Designing a minibinder for a GNAT family acetyltransferase

The target is an acetyltransferase (GNAT) family protein from Alphaproteobacteria.

Target sequence: MVGTLQITFLAGLSRKGAWRGQIEAVRVAGHRRSGGIGRQMMEWAIAQCRARGCSLVQLTTDRSRADAHRFYESLGFIGSHLGYKKSL

Starting binder: MSYEEEKKEFSRRLSGFIRETEAYPVSFEPVSEEEIEAQKERAKNRMIEVIREAVEEWGFSEEDFEEFKKEFEEEYKKYFKFFVVYLNN

Every structure here is computed rather than measured, as is every verdict on whether a change helps, harms or leaves binding alone.

1. What does A23S do, in a binder strand where the alanine rests against target T8? Predicted binding is stronger, and this variant becomes the working design. The serine keeps that contact and adds hydrogen bonds to target Q6, T8 and the backbone of I7. A small hydroxyl probably suits these polar neighbors without crowding them.

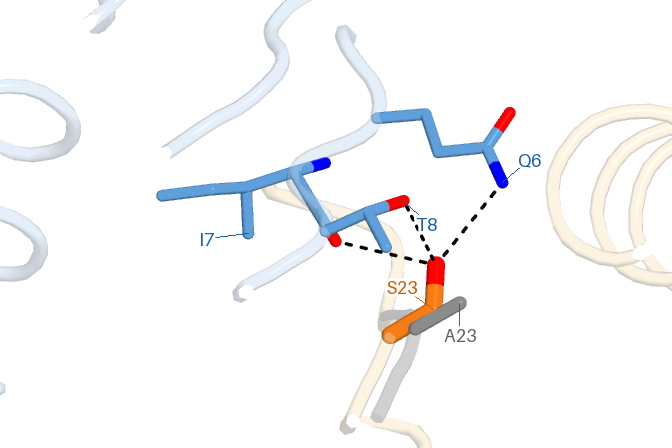
A23S beside target Q6, I7 and T8, with the old side chain gray, the new one orange and target residues blue. Here and below, any dashes link polar atoms that lie close in one sampled model; the text follows the consensus of the predictions, so the two can differ.

2. How about E22T/P25L/V50T? Binder E22 pairs its backbone with target F9 and forms a salt bridge with R52, P25 grazes target L5 and Q6, and V50 lies against target L10 and L13. The modelled interaction gets stronger, and all three substitutions are carried forward. The threonine at 22 keeps the pairing without the salt bridge, while the other new residues touch the target only lightly. The contacts offer little explanation, though replacing proline and adding threonine may favor the binder's strand.

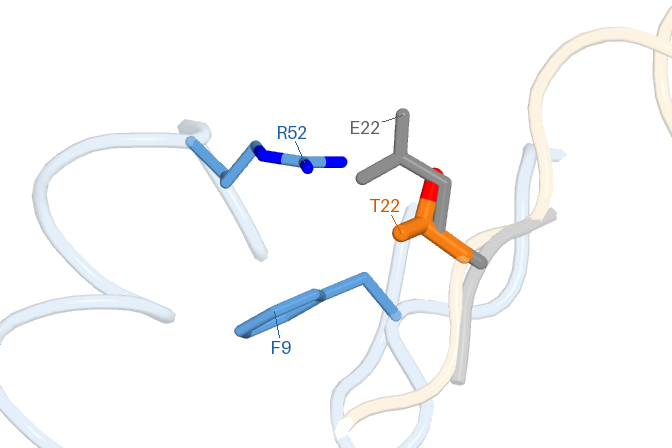
E22T with target F9 and R52.

3. What happens with G16P/F17Y/V26I? Binder G16 brushes target A11, F17 nestles among target L10, A11 and L13, and V26 pairs with the backbone of target L5 and touches W44. This variant is expected to be a much weaker binder, and no reliable bound arrangement emerges. Proline may disrupt the first helix, or the larger side chains may fit poorly, but the causes cannot be separated.

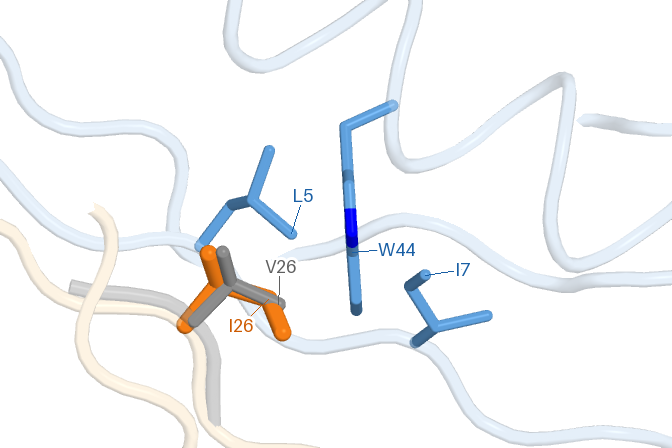
V26I with target L5, I7 and W44.

4. And F17N/E35L/R46W? Binder F17 covers the hydrophobic patch around target L10 and L13, E35 forms a salt bridge with target R27, and R46 touches target L10 and Q22 while pairing its charge with E24. Predicted binding is far weaker. The asparagine hydrogen-bonds to the backbone of target A11 and G12, and the tryptophan to Q22, but both salt bridges vanish and target L10 loses the phenyl ring. The new bonds apparently cannot repay those losses.

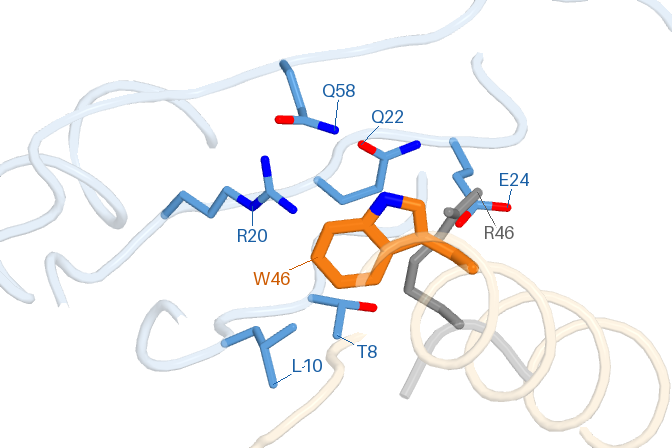
R46W with target T8, L10, Q22 and E24.

5. Where does E6D/F10W/E29F lead, when binder E6 forms a salt bridge with target R15, F10 touches target L13 and E29 touches target V2? Predicted binding is about the same, so the working design stays. Aspartate keeps the bridge and tryptophan keeps the contact, suggesting that similar chemistry suffices. The new phenylalanine spreads over target M1, V2, G3 and I37, with no net gain for the variant.

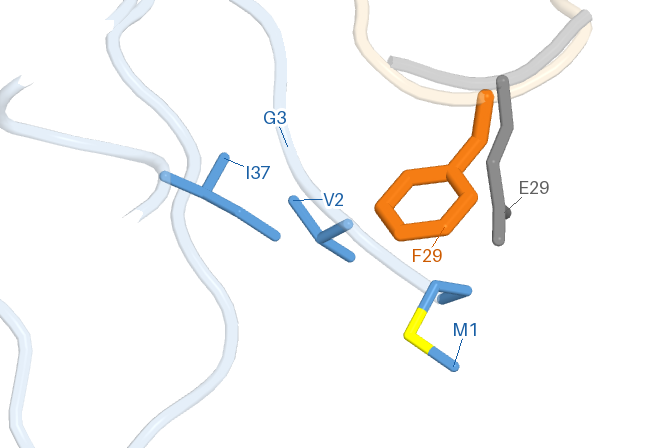
E29F with target M1, V2, G3 and I37.

6. What of F17N/E20D/R46M? Binder F17 sits on target L10, A11 and L13, E20 leans on target W19, and R46 bridges to target E24. The combination is predicted to destabilize the complex greatly. Aspartate still reaches target W19, and methionine lies along T8, L10, Q22 and E24, but has no charge to offer. As in variant 4, losing the ring at 17 and the charge at 46 is a plausible cause, with their shares unknown.

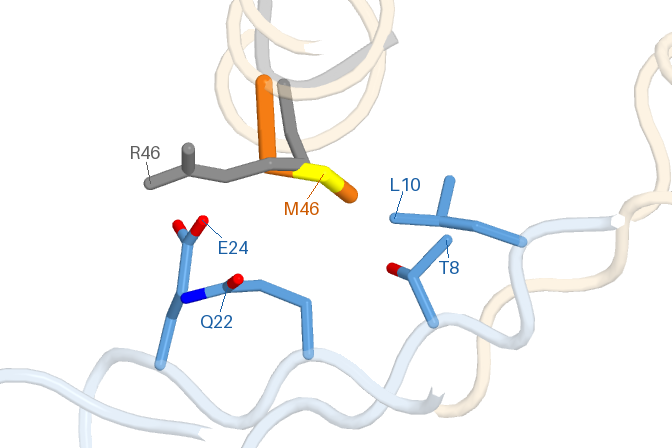
R46M with target T8, L10, Q22 and E24.

7. What follows from F28L/Q39R/W58Y? Binder F28 contacts target V2, I37, Q40 and M41, Q39 meets target Q6, and W58 lies against target S14 and R15, with hydrogen bonds to L13 and R15. The modelled interaction is essentially unchanged, and the variant is set aside. Leucine still reaches target I37 and M41, arginine adds a hydrogen bond to T4, and tyrosine stays against S14 and R15 without the tryptophan's bonds. Retaining the main packing may be enough.

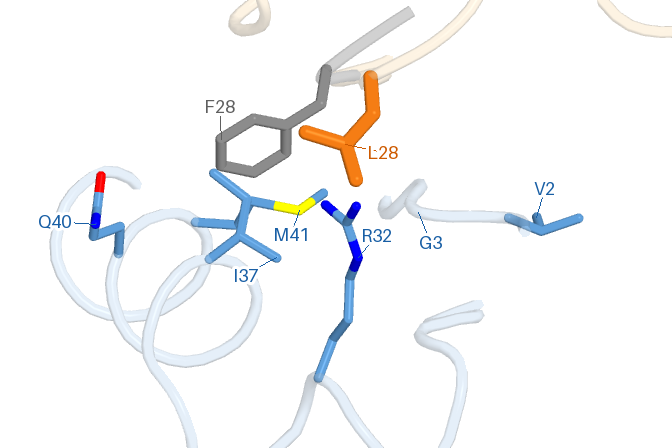
F28L with target V2, G3, I37, Q40 and M41.

8. How does F17S/E20F/F82L fare, with binder F17 on the target's L10 and L13 patch, E20 against target W19 and F82 just reaching target Q6? It is expected to be a weaker binder. Serine hydrogen-bonds to the backbone of target A11 but leaves L10, and binder T21 loses its contacts too. The new phenylalanine meets target W19, while the leucine makes no lasting contact. Again a small polar residue seems a poor replacement for the ring at 17.

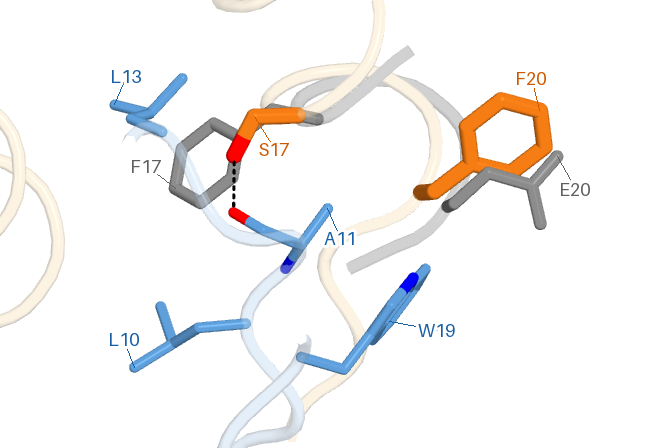
F17S and E20F with target L10, A11, L13 and W19.

9. What about S27H/F28M/A54L? Binder S27 touches target T4, F28 spans target V2, I37, Q40 and M41, and A54 touches target L13. Predicted binding is weaker. Histidine gains a hydrogen bond to target T4 and leucine reaches S14, but methionine gives up Q40 and M41, and binder I51 slips off target L13. Reduced coverage of the target helix may matter, as may crowding near position 54.

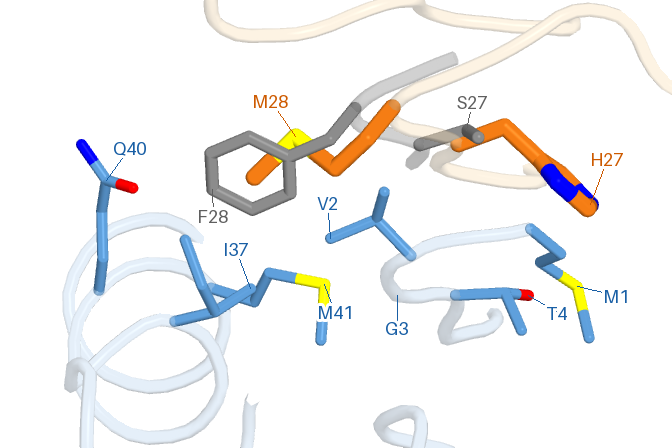
F28M and S27H with target V2, G3, T4, I37, Q40 and M41.

10. What comes of R13K/S23N/E35L? Binder R13 hydrogen-bonds to the backbone of target S14 and R15, S23 bonds to target Q6 and T8, and E35 pairs with target R27. The modelled interaction gets weaker. Lysine merely touches target L13, asparagine keeps T8 but loses Q6, and leucine forfeits the salt bridge. Positive charge alone may not suffice at 13, where arginine's branched tip can engage several backbone oxygens.

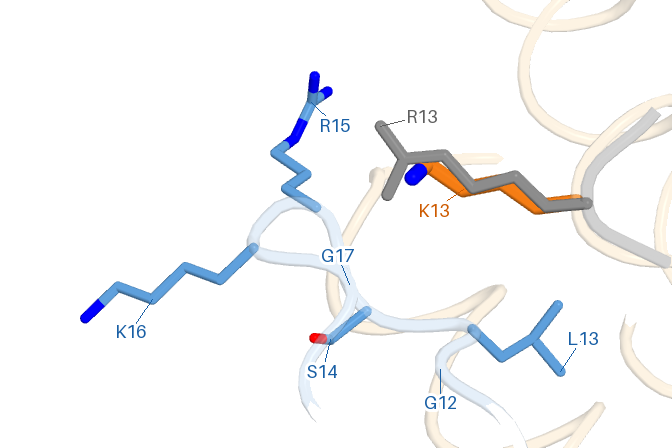
R13K with target L13, S14 and R15.

11. And R13E/T21A/E57Y? Binder R13 and E57 both hydrogen-bond to the backbone of the target loop around R15, while T21 touches target L10 and bonds to the backbone of A11. These substitutions are predicted to destabilize the complex. The glutamate only skims the loop, and neither alanine nor tyrosine holds a steady contact. The likely cost is the loss of backbone hydrogen bonds along this stretch of the target.

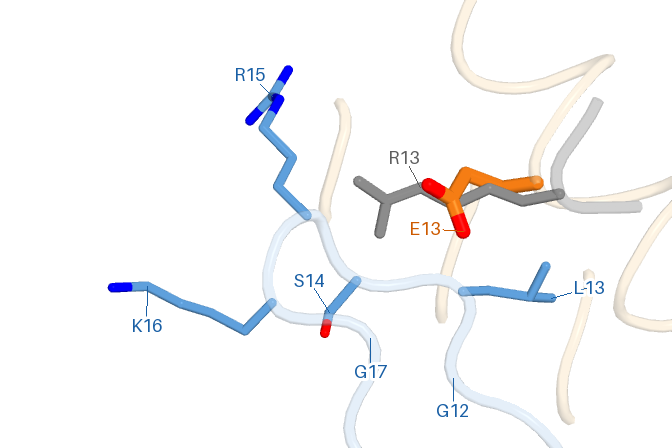
R13E with target G12, L13, S14 and R15.

12. Does S27A matter, given that the binder's serine rests against target T4? Predicted binding hardly moves, and the working design keeps serine. Alanine makes only glancing contact with target G3 and T4, so the hydroxyl appears to contribute little.

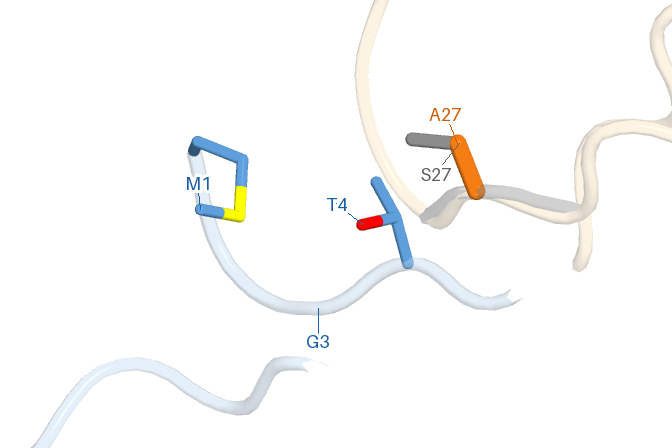
S27A with target M1, G3 and T4.

13. What does S27N/A43T/T50W bring? Binder S27 touches target T4, A43 grazes target Q6 and T8, and T50 grazes target L10, L13 and R20. The result is expected to be a weaker binder. Asparagine bonds to target T4, threonine bonds to Q6, and tryptophan covers T8, L10 and Q22. Yet binder Q39 loses target Q6 and binder F17 loses target A11, so the added bulk may displace useful contacts.

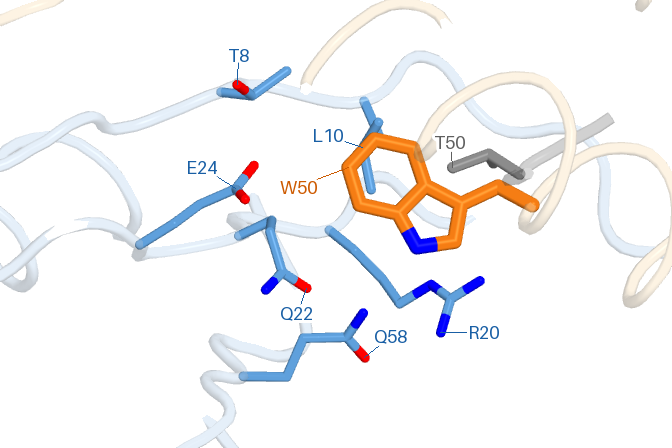
T50W with target T8, L10, R20 and Q22.

14. How about E6P/R13H/A43R, where binder E6 bridges to target R15, R13 bonds to the backbone of target S14 and R15, and A43 sits near target Q6 and T8? Predicted binding is weaker. Proline loses the bridge, although binder E9 takes it over, and the new arginine makes little contact. Histidine touches target L13 and R15 without the backbone bonds, a loss shared by every replacement of R13 and a plausible contributor here.

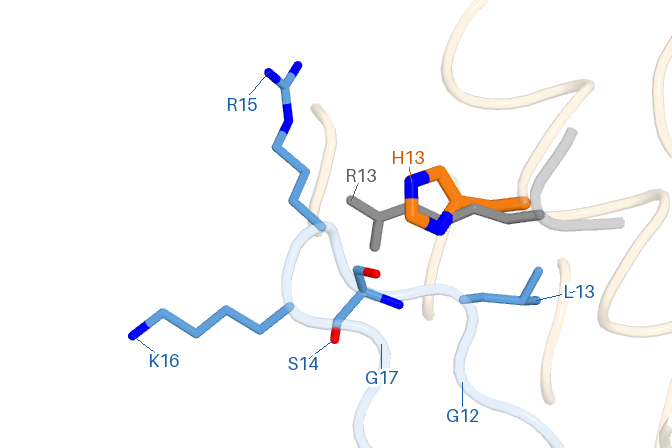
R13H with target L13, S14 and R15.

15. What happens with F10Q/R42Y/F82Y? Binder F10 touches target L13, R42 lies along target Q6, E24 and A25, and F82 brushes target Q6. The modelled interaction gets much weaker. The tyrosine at 42 hydrogen-bonds to target E24, but positions 10 and 82 have no stable contact. Since tryptophan at 10 was tolerated in variant 5, losing an aromatic ring beside target L13 may hurt, as may losing positive charge near E24.

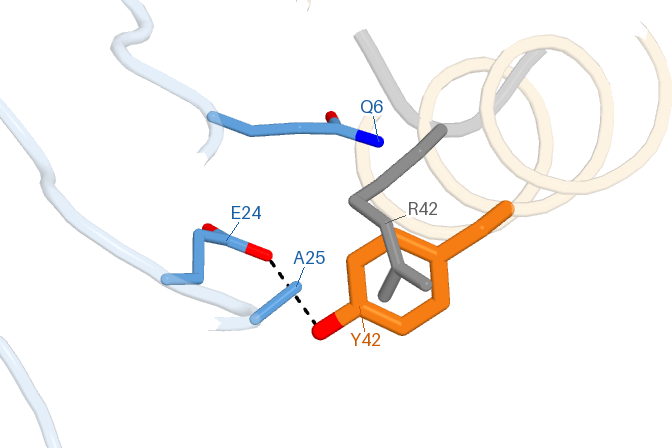
R42Y with target Q6, E24 and A25.

16. Where does S23D/F28Q/R46V take us? Binder S23 bonds to target Q6 and T8, F28 sits against target I37 and M41, and R46 bridges to target E24. Predicted binding is far weaker, and the binder cannot be placed on the target with confidence. With no contacts to inspect, we can only suspect the added negative charge, the polar side chain at a hydrophobic site, or the missing salt bridge.

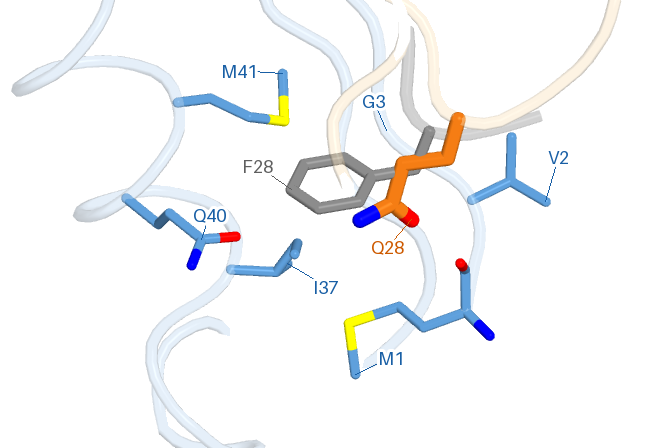
F28Q with target V2, I37, Q40 and M41.

17. What of W58F/S61T/F83G? Binder W58 lies against target S14 and R15 and hydrogen-bonds to L13 and R15, while S61 and F83 have no lasting target contact. This set is predicted to stabilize the complex and becomes the working design. Phenylalanine keeps the packing without those bonds, the other two positions remain out of contact, and binder F28 gains a contact with target G3. Tyrosine at 58 packed similarly without a gain, so the contacts do not explain this result.

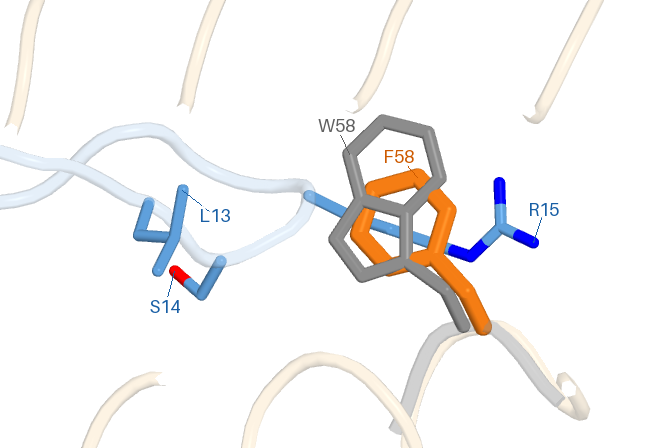
W58F with target L13, S14 and R15.

18. And Y24F/E29V/E53R? Binder Y24 pairs with the backbone of target I7 and touches F9, E29 touches target V2, and E53 forms a salt bridge with target R20. This variant is expected to be a much weaker binder. Phenylalanine preserves the tyrosine's contacts, but valine scarcely reaches target V2, the salt bridge disappears, and binder R42 loses target Q6 and E24. Charge reversal beside target R20 is a likely culprit, though it is never tested alone.

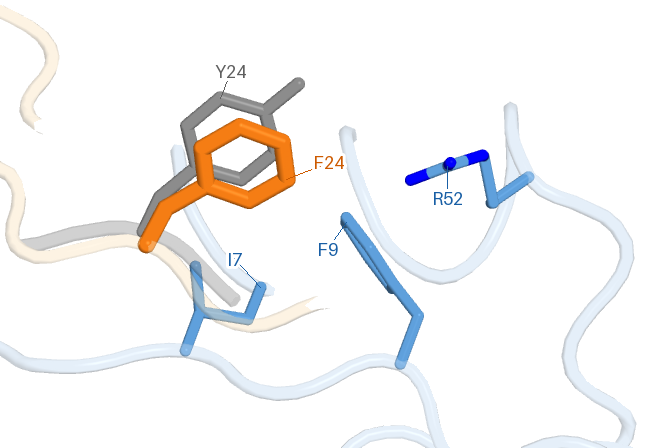
Y24F with target I7, F9 and R52.

The best design overall is variant 17, which carries E22T/A23S/P25L/V50T/W58F/S61T/F83G. It has a confidently modelled interface and is predicted to bind far more strongly than the starting binder.

Final binder: MSYEEEKKEFSRRLSGFIRETTSYLVSFEPVSEEEIEAQKERAKNRMIETIREAVEEFGFTEEDFEEFKKEFEEEYKKYFKFGVVYLNN

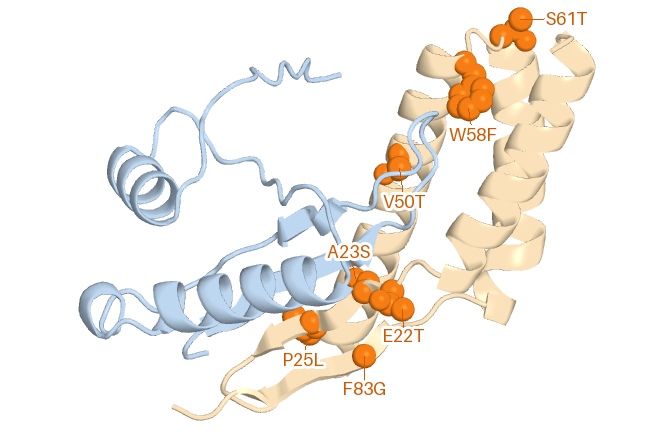
The whole final complex, with the target pale blue, the binder pale orange and side chains that differ from the start as orange spheres.

What, then, does this target want? The predictions favor a binder strand whose backbone pairs with target F9, I7, L5 and G3 through positions 22, 24, 26 and 28. Serine at 23, facing target T8, is the only improvement traced to a single substitution, so the other preferences are inferences from combined changes.

Hydrophobic side chains are favored in two places. Around target L10 and L13, the predictions prefer phenylalanine at binder 17, with an aromatic residue at 10. Against target I37 and M41, they prefer phenylalanine or leucine at binder 28, while binder V26 and L87 cover target W44.

Among polar contacts, they favor binder R13 and E57 against the backbone around target R15, binder R46 and R42 near target E24, and binder E53 opposite target R20. Position 58 accepts different aromatic rings, and 27 does well with a small residue. The predictions argue against polar replacements at binder 10, 17 or 28, prolines in the first helix, added bulk at 43, 50 or 54, and losing the charge pairs at 46 and 53. Extra contacts alone do not promise stronger predicted binding.